A helical minibinder against an OmpA family protein

The starting design is an 82-residue minibinder that lays its second helix along an arginine-rich surface of its target, an OmpA family protein. Every structure and binding effect described here is computed rather than measured.

Target sequence: MIRALLLLLAMMAPAAAQLRDFSCVGAERLEGDAVSLDFQRGADRLTPEAIAVLAPLAESGKAAPERNFCVLGFAASPEGGAQTASRLAARRARAVALQLSQLGIERDRVRAEARTRGFSTPREGRGVDRRAGARIILLPLS

Starting design: VDIIIIYIIYSLLKQIIKQMKKKVSTGRKIVNNIRKRNNEEGDDDEDELFDIAEEILDALMSRLDEMDFDLEEKRQRFKELQ

The two are predicted to dock like this:
């Protein structure tokens, strides 16, 4: 009983470490330290060009260790249907987050989030152009 | 170490995450239905509130997806140690 409870608690600890005290709600509209990355149709792999675009933002993040990153992934229904597009958006965001880690950003400063608004009914003028496939924001200090 | 207990704990956590994802997906449908009714009444003033609600639900789903990815990674490492 107690040993099984301790194992359960140990398995939950990594999930708790991913619940940082910052939010990515509204982040896609922030100006300043942000970039958009292009992905090939249906792909979640970063091109060398995308890594080169991301690198200066990662350097800014290393210079400001108190600032956190939001990585927003996007996909459209033509790229694989509504449910598959949601998974593709999540994979794109995760790929960018892993690339930020390879560039020297601590994993607990980065949140990777899919954005699903407009999968079934695209809407113009309500935010950033989501055809880029991902948007990465180095958040301002509170 | 009891391999059966570890497998049971893994299966239980996967099921909990699956049920939580189902609840978030249901919340998404509810928000979309409410937005659709408001738009039929010609009230577009609340579209920003519905956008925020969808972003919150997306954030919750993304946290659950991260837990799912982490559990699958741990399962694969455990299989490699056998």
């Amino acid at each position: 009983m107690i040993r099984a409870l301790l194992l359960l608690l140990a398995m939950m600890a990594p999930a708790a470490a991913q619940l940082r005290d910052f939010s990515c709600v509204g982040a896609e509209r922030l100006e300043g330290d942000a970039v958009s990355l292009d992905f090939q149709r249906g792909a979640d792999r970063l091109t060398p060009e995308a890594i080169a675009v991301l690198a200066p933002l990662a350097e800014s993040g290393k210079a400001a260790p108190e600032r956190n990153f939001c990585v927003l992934g996007f996909a459209a229904s033509p790229e694989g249907g509504a449910q598959t597009a949601s998974r593709l958006a999540a994979r794109r965001a995760r790929a960018v987050a892993l690339q930020l880690s390879q560039l020297g950003i601590e994993r607990d400063r980065v949140r990777a989030e899919a954005r699903t608004r407009g999968f079934s009914t695209p809407r113009e003028g309500r935010g950033v152009d989501r055809r880029a496939g991902a948007r990465i924001i180095l958040l301002p200090l509170s | 170490v009891d391999i059966i207990i570890i497998y049971i704990i893994y299966s239980l956590l996967k099921q909990i995450i699956k049920q939580m994802k189902k609840k978030v997906s249901t919340g998404r449908k509810i928000v979309n239905n409410i937005r659709k009714r408001n738009n039929e009444e010609g009230d577009d003033d609340e579209d920003e509130l519905f956008d925020i609600a969808e972003e919150i639900l997306d954030a919750l789903m993304s946290r659950l997806d991260e837990m799912d990815f982490d559990l699958e990674e741990k399962r694969q490492r455990f299989k490699e140690l056998q």

Binder residues Asp47, Asp51, Glu55 and Glu66 form salt bridges with target Arg126, Arg117, Arg29 and Arg94, respectively. The binder's Asp58 and Ser62 lie along a target strand, Arg111 to Arg115, while its Phe69 rests on target Arg94. Each step below replaces binder residues in the current lead, the best design so far.

Q: What does Ala59 to Lys do?

A: Predicted affinity decreases. Ala59, in the second helix, only grazes target Glu113 and Arg115, and the lysine variant has no reliably modelled position on the target. A long side chain may not fit so near the strand. The starting design remains the current lead.

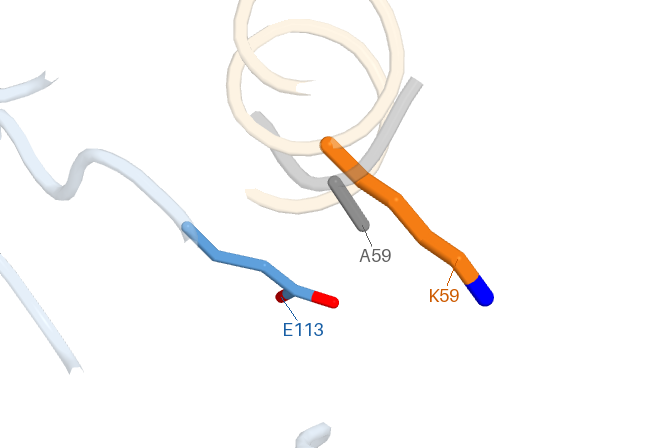
Ala59 to Lys beside target Glu113, with the old side chain gray, the new one orange and the target blue. In every panel, a dashed line is a polar contact in that particular model; only those that persist from model to model count as bonds in the text.

Q: How do Glu55 to Asp and Asp58 to Thr fare together?

A: The variant is a far poorer predicted binder and is dropped. Besides its salt bridge, Glu55 lies against target Val25 and Arg115 and hydrogen-bonds to the Gly26 backbone; Asp58 hydrogen-bonds to target Thr116. Aspartate has less reach than glutamate, and threonine lacks a charge, so either could matter, but the new complex is too uncertain to tell.

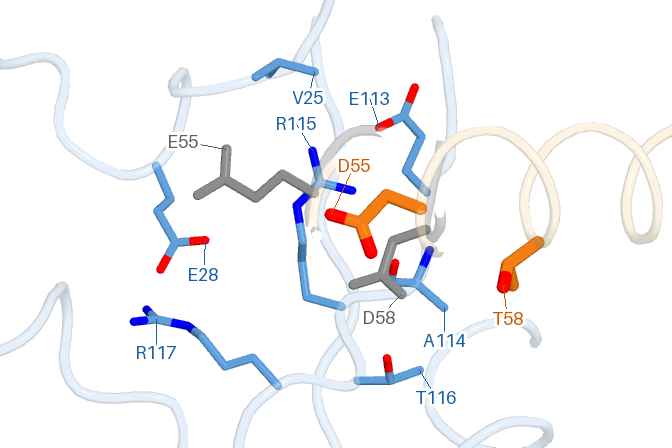
Glu55 to Asp and Asp58 to Thr, overlaid on the earlier pose near target Val25, Arg115 and Thr116.

Q: What follows from Arg28 to Glu, Arg35 to Lys and Ile56 to Met?

A: Predicted affinity is about unchanged, and none is kept. In the first helix, Glu28 gains a salt bridge to target Arg117, and Lys35 avoids the old like-charge approach to target Arg123. Met56 touches target Val25 as isoleucine does. However, binder Asp51 loses its bridge to target Arg117 and binder Asp58 loses some contact with target Thr116, so gains and losses may cancel.

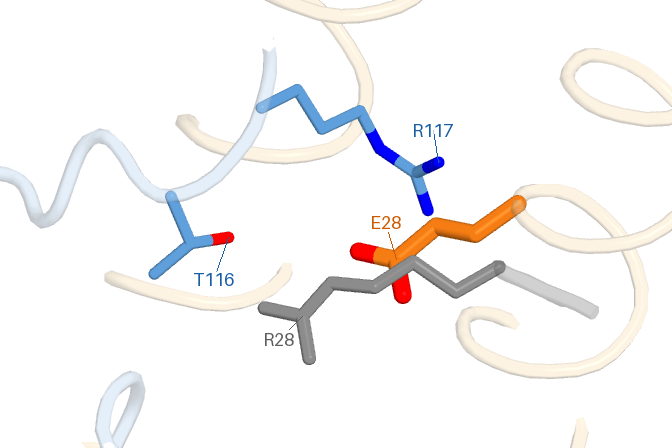
Arg28 to Glu with target Thr116 and Arg117.

Q: What about Glu54 to Tyr with Asp58 to Ser?

A: The modelled interaction gets much weaker, so both are discarded. In the current lead, Glu54 just brushes target Arg117, whereas Asp58 sits against target Arg115 and Thr116. No dependable arrangement emerges for the variant. Removing two acids beside these arginines plausibly costs electrostatic attraction.

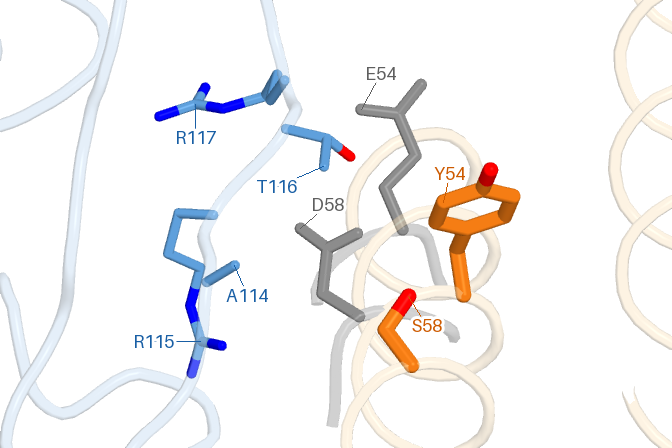
Glu54 to Tyr and Asp58 to Ser, overlaid on the earlier pose near target Arg115, Thr116 and Arg117.

Q: How does the design respond to Glu55 to Pro and Phe69 to Leu?

A: It is predicted to bind far worse, with no clear placement, and the current lead stands. Proline disrupts helical hydrogen bonding and cannot reproduce the links from Glu55 to target Gly26 and Arg29. Leucine lacks the flat ring that phenylalanine offers target Arg94. Either loss could contribute.

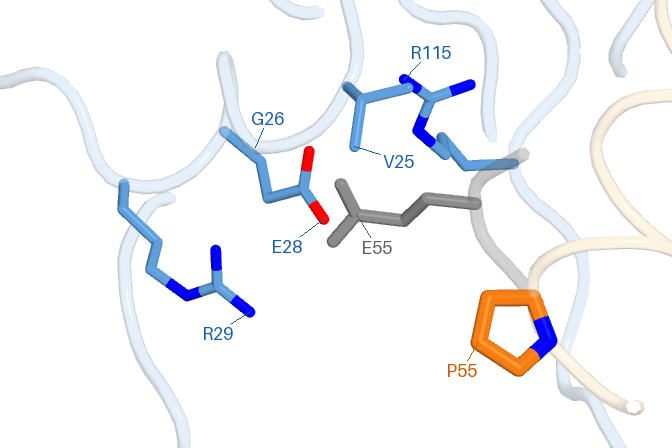
Glu55 to Pro among target Val25, Gly26, Glu28, Arg29 and Arg115.

Q: What comes of Asp51 to Ser, Ile52 to Met and Ala59 to Ile?

A: This variant is far inferior by the score and is set aside. Serine cannot keep the salt bridge from Asp51 to target Arg117, while Ile52 has only a glancing contact with target Val25 to lose. Isoleucine at 59 may crowd the target strand, although the new contacts cannot be modelled with confidence.

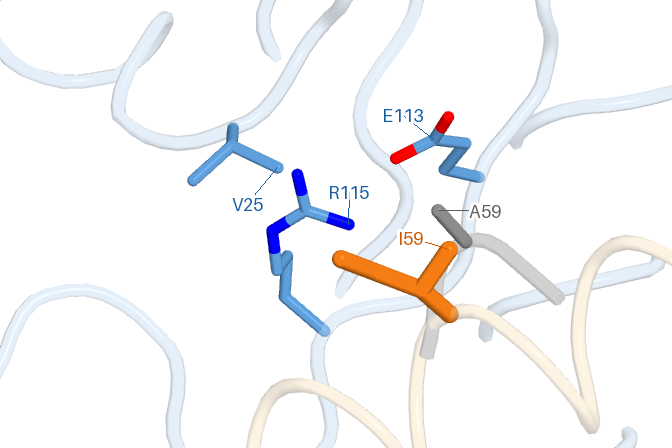
Ala59 to Ile near target Val25, Glu113 and Arg115.

Q: What is the effect of Leu13 to Arg?

A: The design is predicted to bind about equally well, and leucine stays. From the first helix, Leu13 skims target Leu8; arginine instead skims target Met11, Met12 and Ala15. Trading one marginal contact for others seems to matter little.

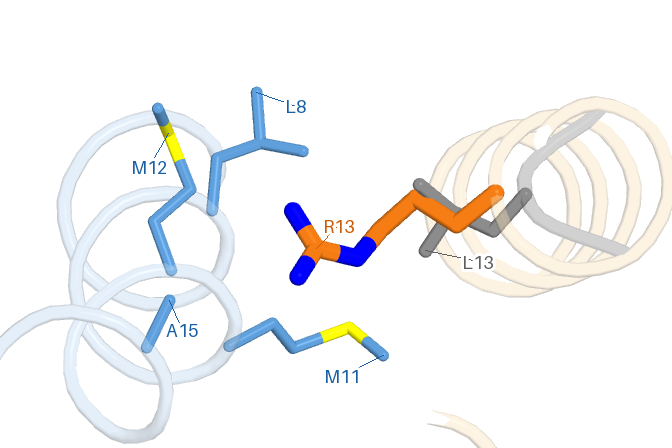
Leu13 to Arg with target Leu8, Met11, Met12 and Ala15.

Q: What happens with Asp47 to Glu, Ser62 to Glu and Asp70 to Val?

A: Predicted affinity decreases sharply, and all three are dropped. Originally, Asp47 pairs with target Arg126, Asp70 has no lasting partner, and Ser62 nestles against target Glu113 while hydrogen-bonding to the Ala114 backbone. The variant's placement is uncertain, but a larger, negative residue at 62 could both crowd and repel target Glu113.

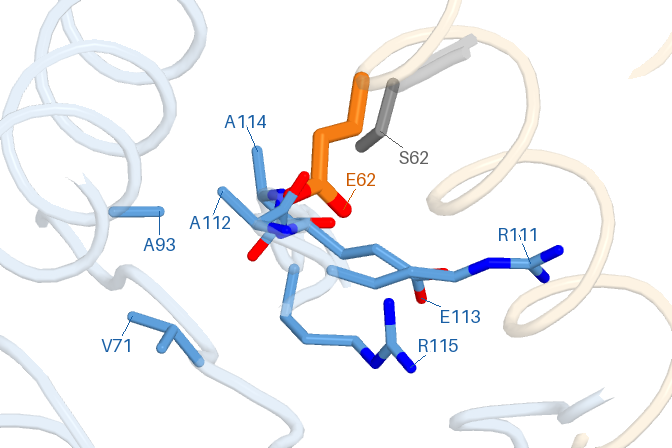
Ser62 to Glu, overlaid on the earlier pose beside target Ala112, Glu113 and Ala114.

Q: How do Asn39 to Tyr and Asp70 to Arg compare with the current lead?

A: The modelled interaction is about as strong, and neither is adopted. The original residues make no steady target contact. With the binder shifted, Tyr39 meets target Arg123 and Arg70 meets target Arg107. Repulsion within that arginine pair may offset the added packing.

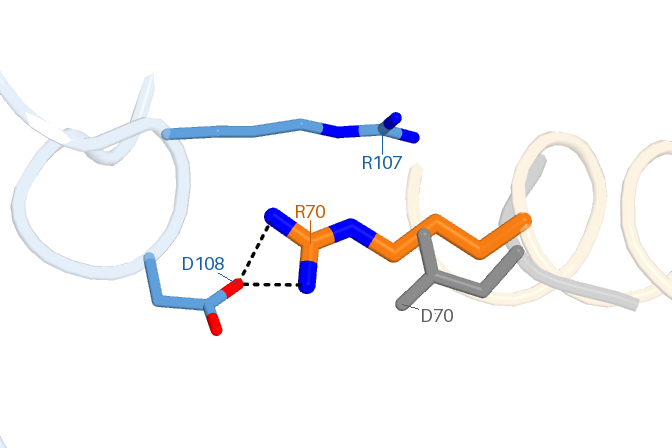
Asp70 to Arg near target Arg107 and Asp108, with the old binder overlaid on the new pose.

Q: What results from Asp58 to Glu and Ala59 to Val?

A: They make a much poorer predicted binder, which is not kept. Glutamate preserves the charge but lengthens a side chain already touching target Arg115 and Thr116, and valine adds branched bulk near target Glu113. Crowding is a reasonable inference, though there is no trustworthy model of the new contacts.

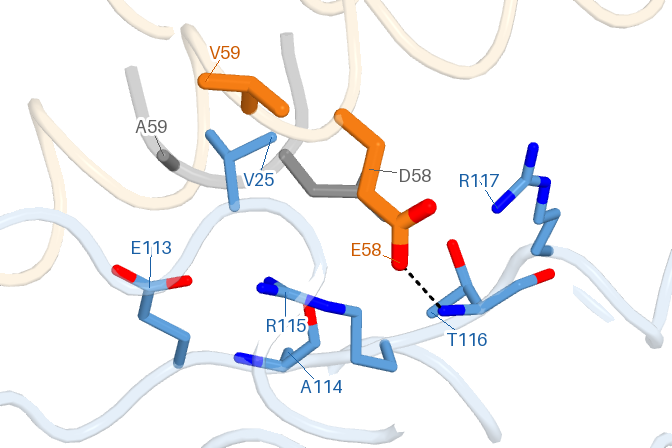
Asp58 to Glu and Ala59 to Val facing target Glu113, Arg115 and Thr116.

Q: What does Ala59 to Ser do?

A: Predicted affinity increases greatly, and this becomes the current lead. Where alanine hardly reaches target Glu113 and Arg115, serine hydrogen-bonds to Glu113. Its hydroxyl appears to give the carboxylate a partner without the bulk of lysine, isoleucine or valine.

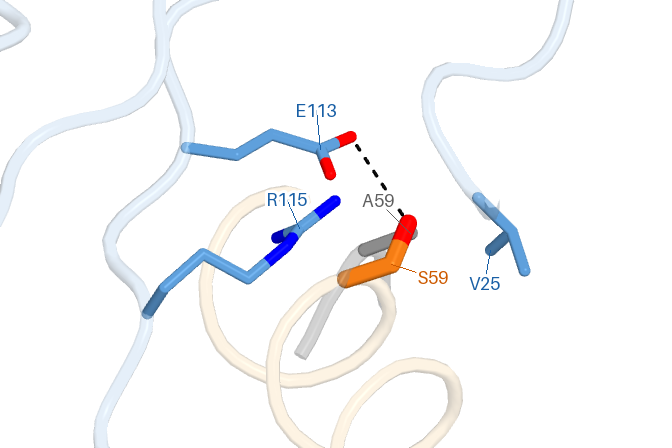
Ala59 to Ser with target Val25, Glu113 and Arg115.

Q: How does Asp2 to Glu fare?

A: The variant is predicted to bind much worse, so aspartate stays. Asp2, at the start of the first helix, forms a salt bridge with target Arg3, whereas glutamate finds no stable partner. Binder Lys74 also loses contact with target Met11. The pairing seems to depend on side-chain length as well as charge.

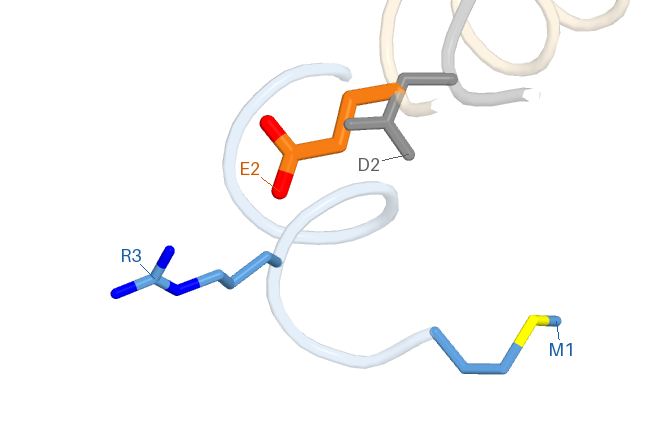
Asp2 to Glu beside target Met1 and Arg3.

Q: What about Ser62 to Thr?

A: The modelled interaction gets far weaker, and serine is retained. Threonine still touches target Glu113 but loses the hydrogen bond to the Ala114 backbone. The binder shifts: its Glu55 loses a salt bridge to target Arg115, and its Phe69 leaves target Arg94. Binder Arg28 gains contact with target Thr116, but binder Arg35 nears the like charge of target Arg123. In this setting, the extra methyl group may unseat the helix.

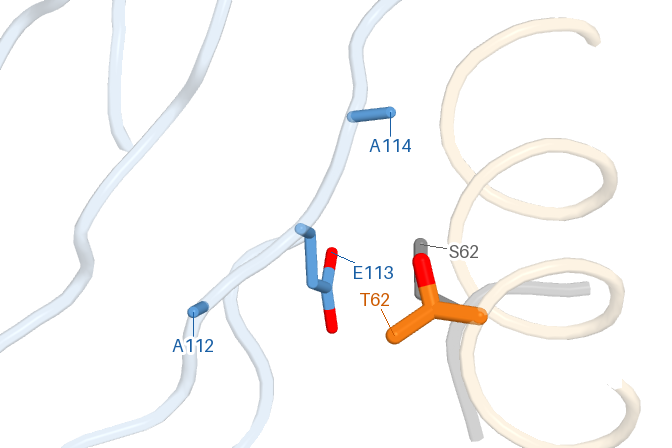
Ser62 to Thr alongside target Ala112, Glu113 and Ala114.

Q: What follows from Arg63 to Met?

A: Predicted affinity decreases steeply, and arginine stays. Although close to positively charged target Arg111, Arg63 hydrogen-bonds to the backbone of target Phe22. Methionine instead rests on target Leu19, and the binder moves, bringing its Met67 onto target Ala15. These nonpolar contacts apparently fail to repay the lost bond and altered seating.

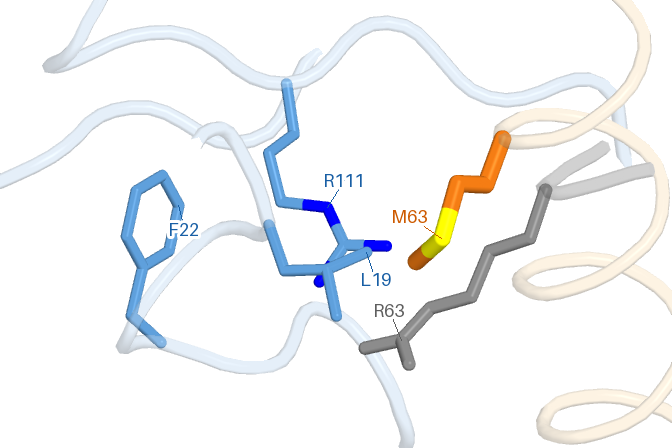
Arg63 to Met with target Leu19, Phe22 and Arg111.

Q: What happens with Glu55 to Gln, Asp65 to Leu and Asp68 to Glu?

A: The result is a better predicted binder and becomes the current lead. Gln55 keeps the contacts with target Val25, Gly26 and Arg115, gives up salt bridges to target Arg29 and Arg115, and hydrogen-bonds to target Glu28. Two previously unengaged positions now reach a target helix: Leu65 lies on its Ala90 and Glu68 forms a salt bridge with its Arg87.

The binder also shifts, with its Ile52 replacing Ile56 against target Val25 and its Glu66 settling on target Arg94. Less favorably, binder Lys21 nears target Arg87 and binder Lys74 leaves target Met11. The added helix contacts may explain the gain, but no replacement is tested alone.

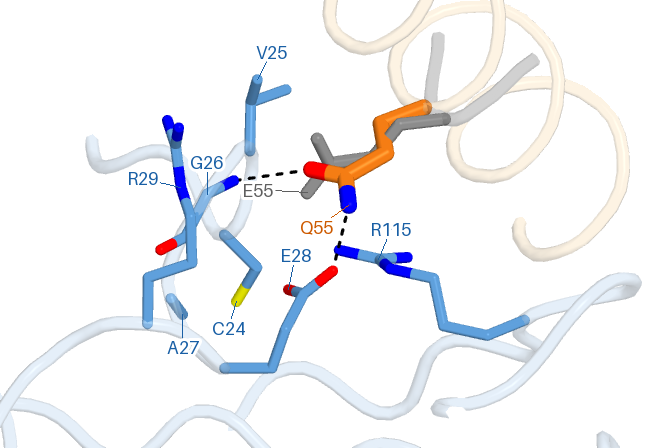
Glu55 to Gln among target Val25, Gly26, Glu28, Arg29 and Arg115.

Q: How do Ile34 to Leu and Ser62 to Thr fare together?

A: The modelled interaction gets stronger, and both are carried forward. Neither side chain at 34, in the first helix, holds a target contact. Threonine now keeps both of serine's contacts, against target Glu113 and with the Ala114 backbone, while binder Gln55 gains a hydrogen bond to target Arg115. The changed surroundings may accommodate threonine, but its effect cannot be separated from that of Leu34.

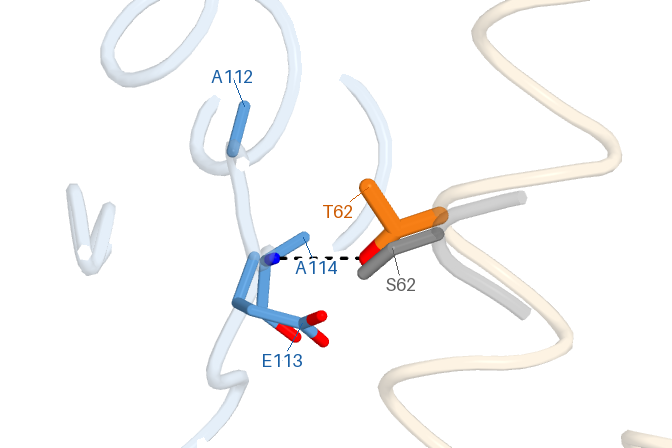
Ser62 to Thr with target Ala112, Glu113 and Ala114.

That design is the best overall and is predicted to bind far better than the start. It carries Ile34 to Leu, Glu55 to Gln, Ala59 to Ser, Ser62 to Thr, Asp65 to Leu and Asp68 to Glu.

Final design: VDIIIIYIIYSLLKQIIKQMKKKVSTGRKIVNNLRKRNNEEGDDDEDELFDIAEQILDSLMTRLLEMEFDLEEKRQRFKELQ

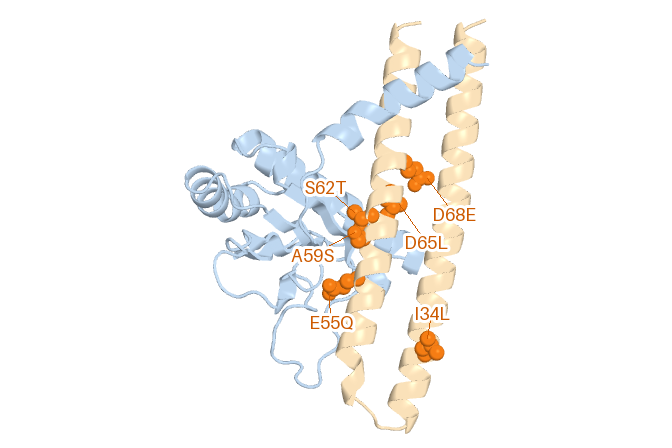
The whole final complex, with the target pale blue, the binder pale orange and side chains that differ from the start as orange spheres.

The predictions favor an interface carried mainly by the binder's second helix. Along the target strand, they favor aspartate at binder position 58 against target Arg115, a small serine at 59 for target Glu113, and a hydroxyl side chain at 62 that keeps the bond to the target's Ala114 backbone. Glutamine or glutamate at binder position 55 reaches target Val25 and Gly26. Against the target helix spanning Ser86 to Arg94, the favored binder offers nonpolar Leu65 and Phe69, with acids at 66, 68, 70 and 73 to meet the arginines.

The predictions disfavor bulk at binder position 59, lengthening Asp2 and exchanging Arg63 for methionine. Judging only from combined replacements, they also argue against altering Asp58, placing aspartate or proline at 55, and putting glutamate at 62.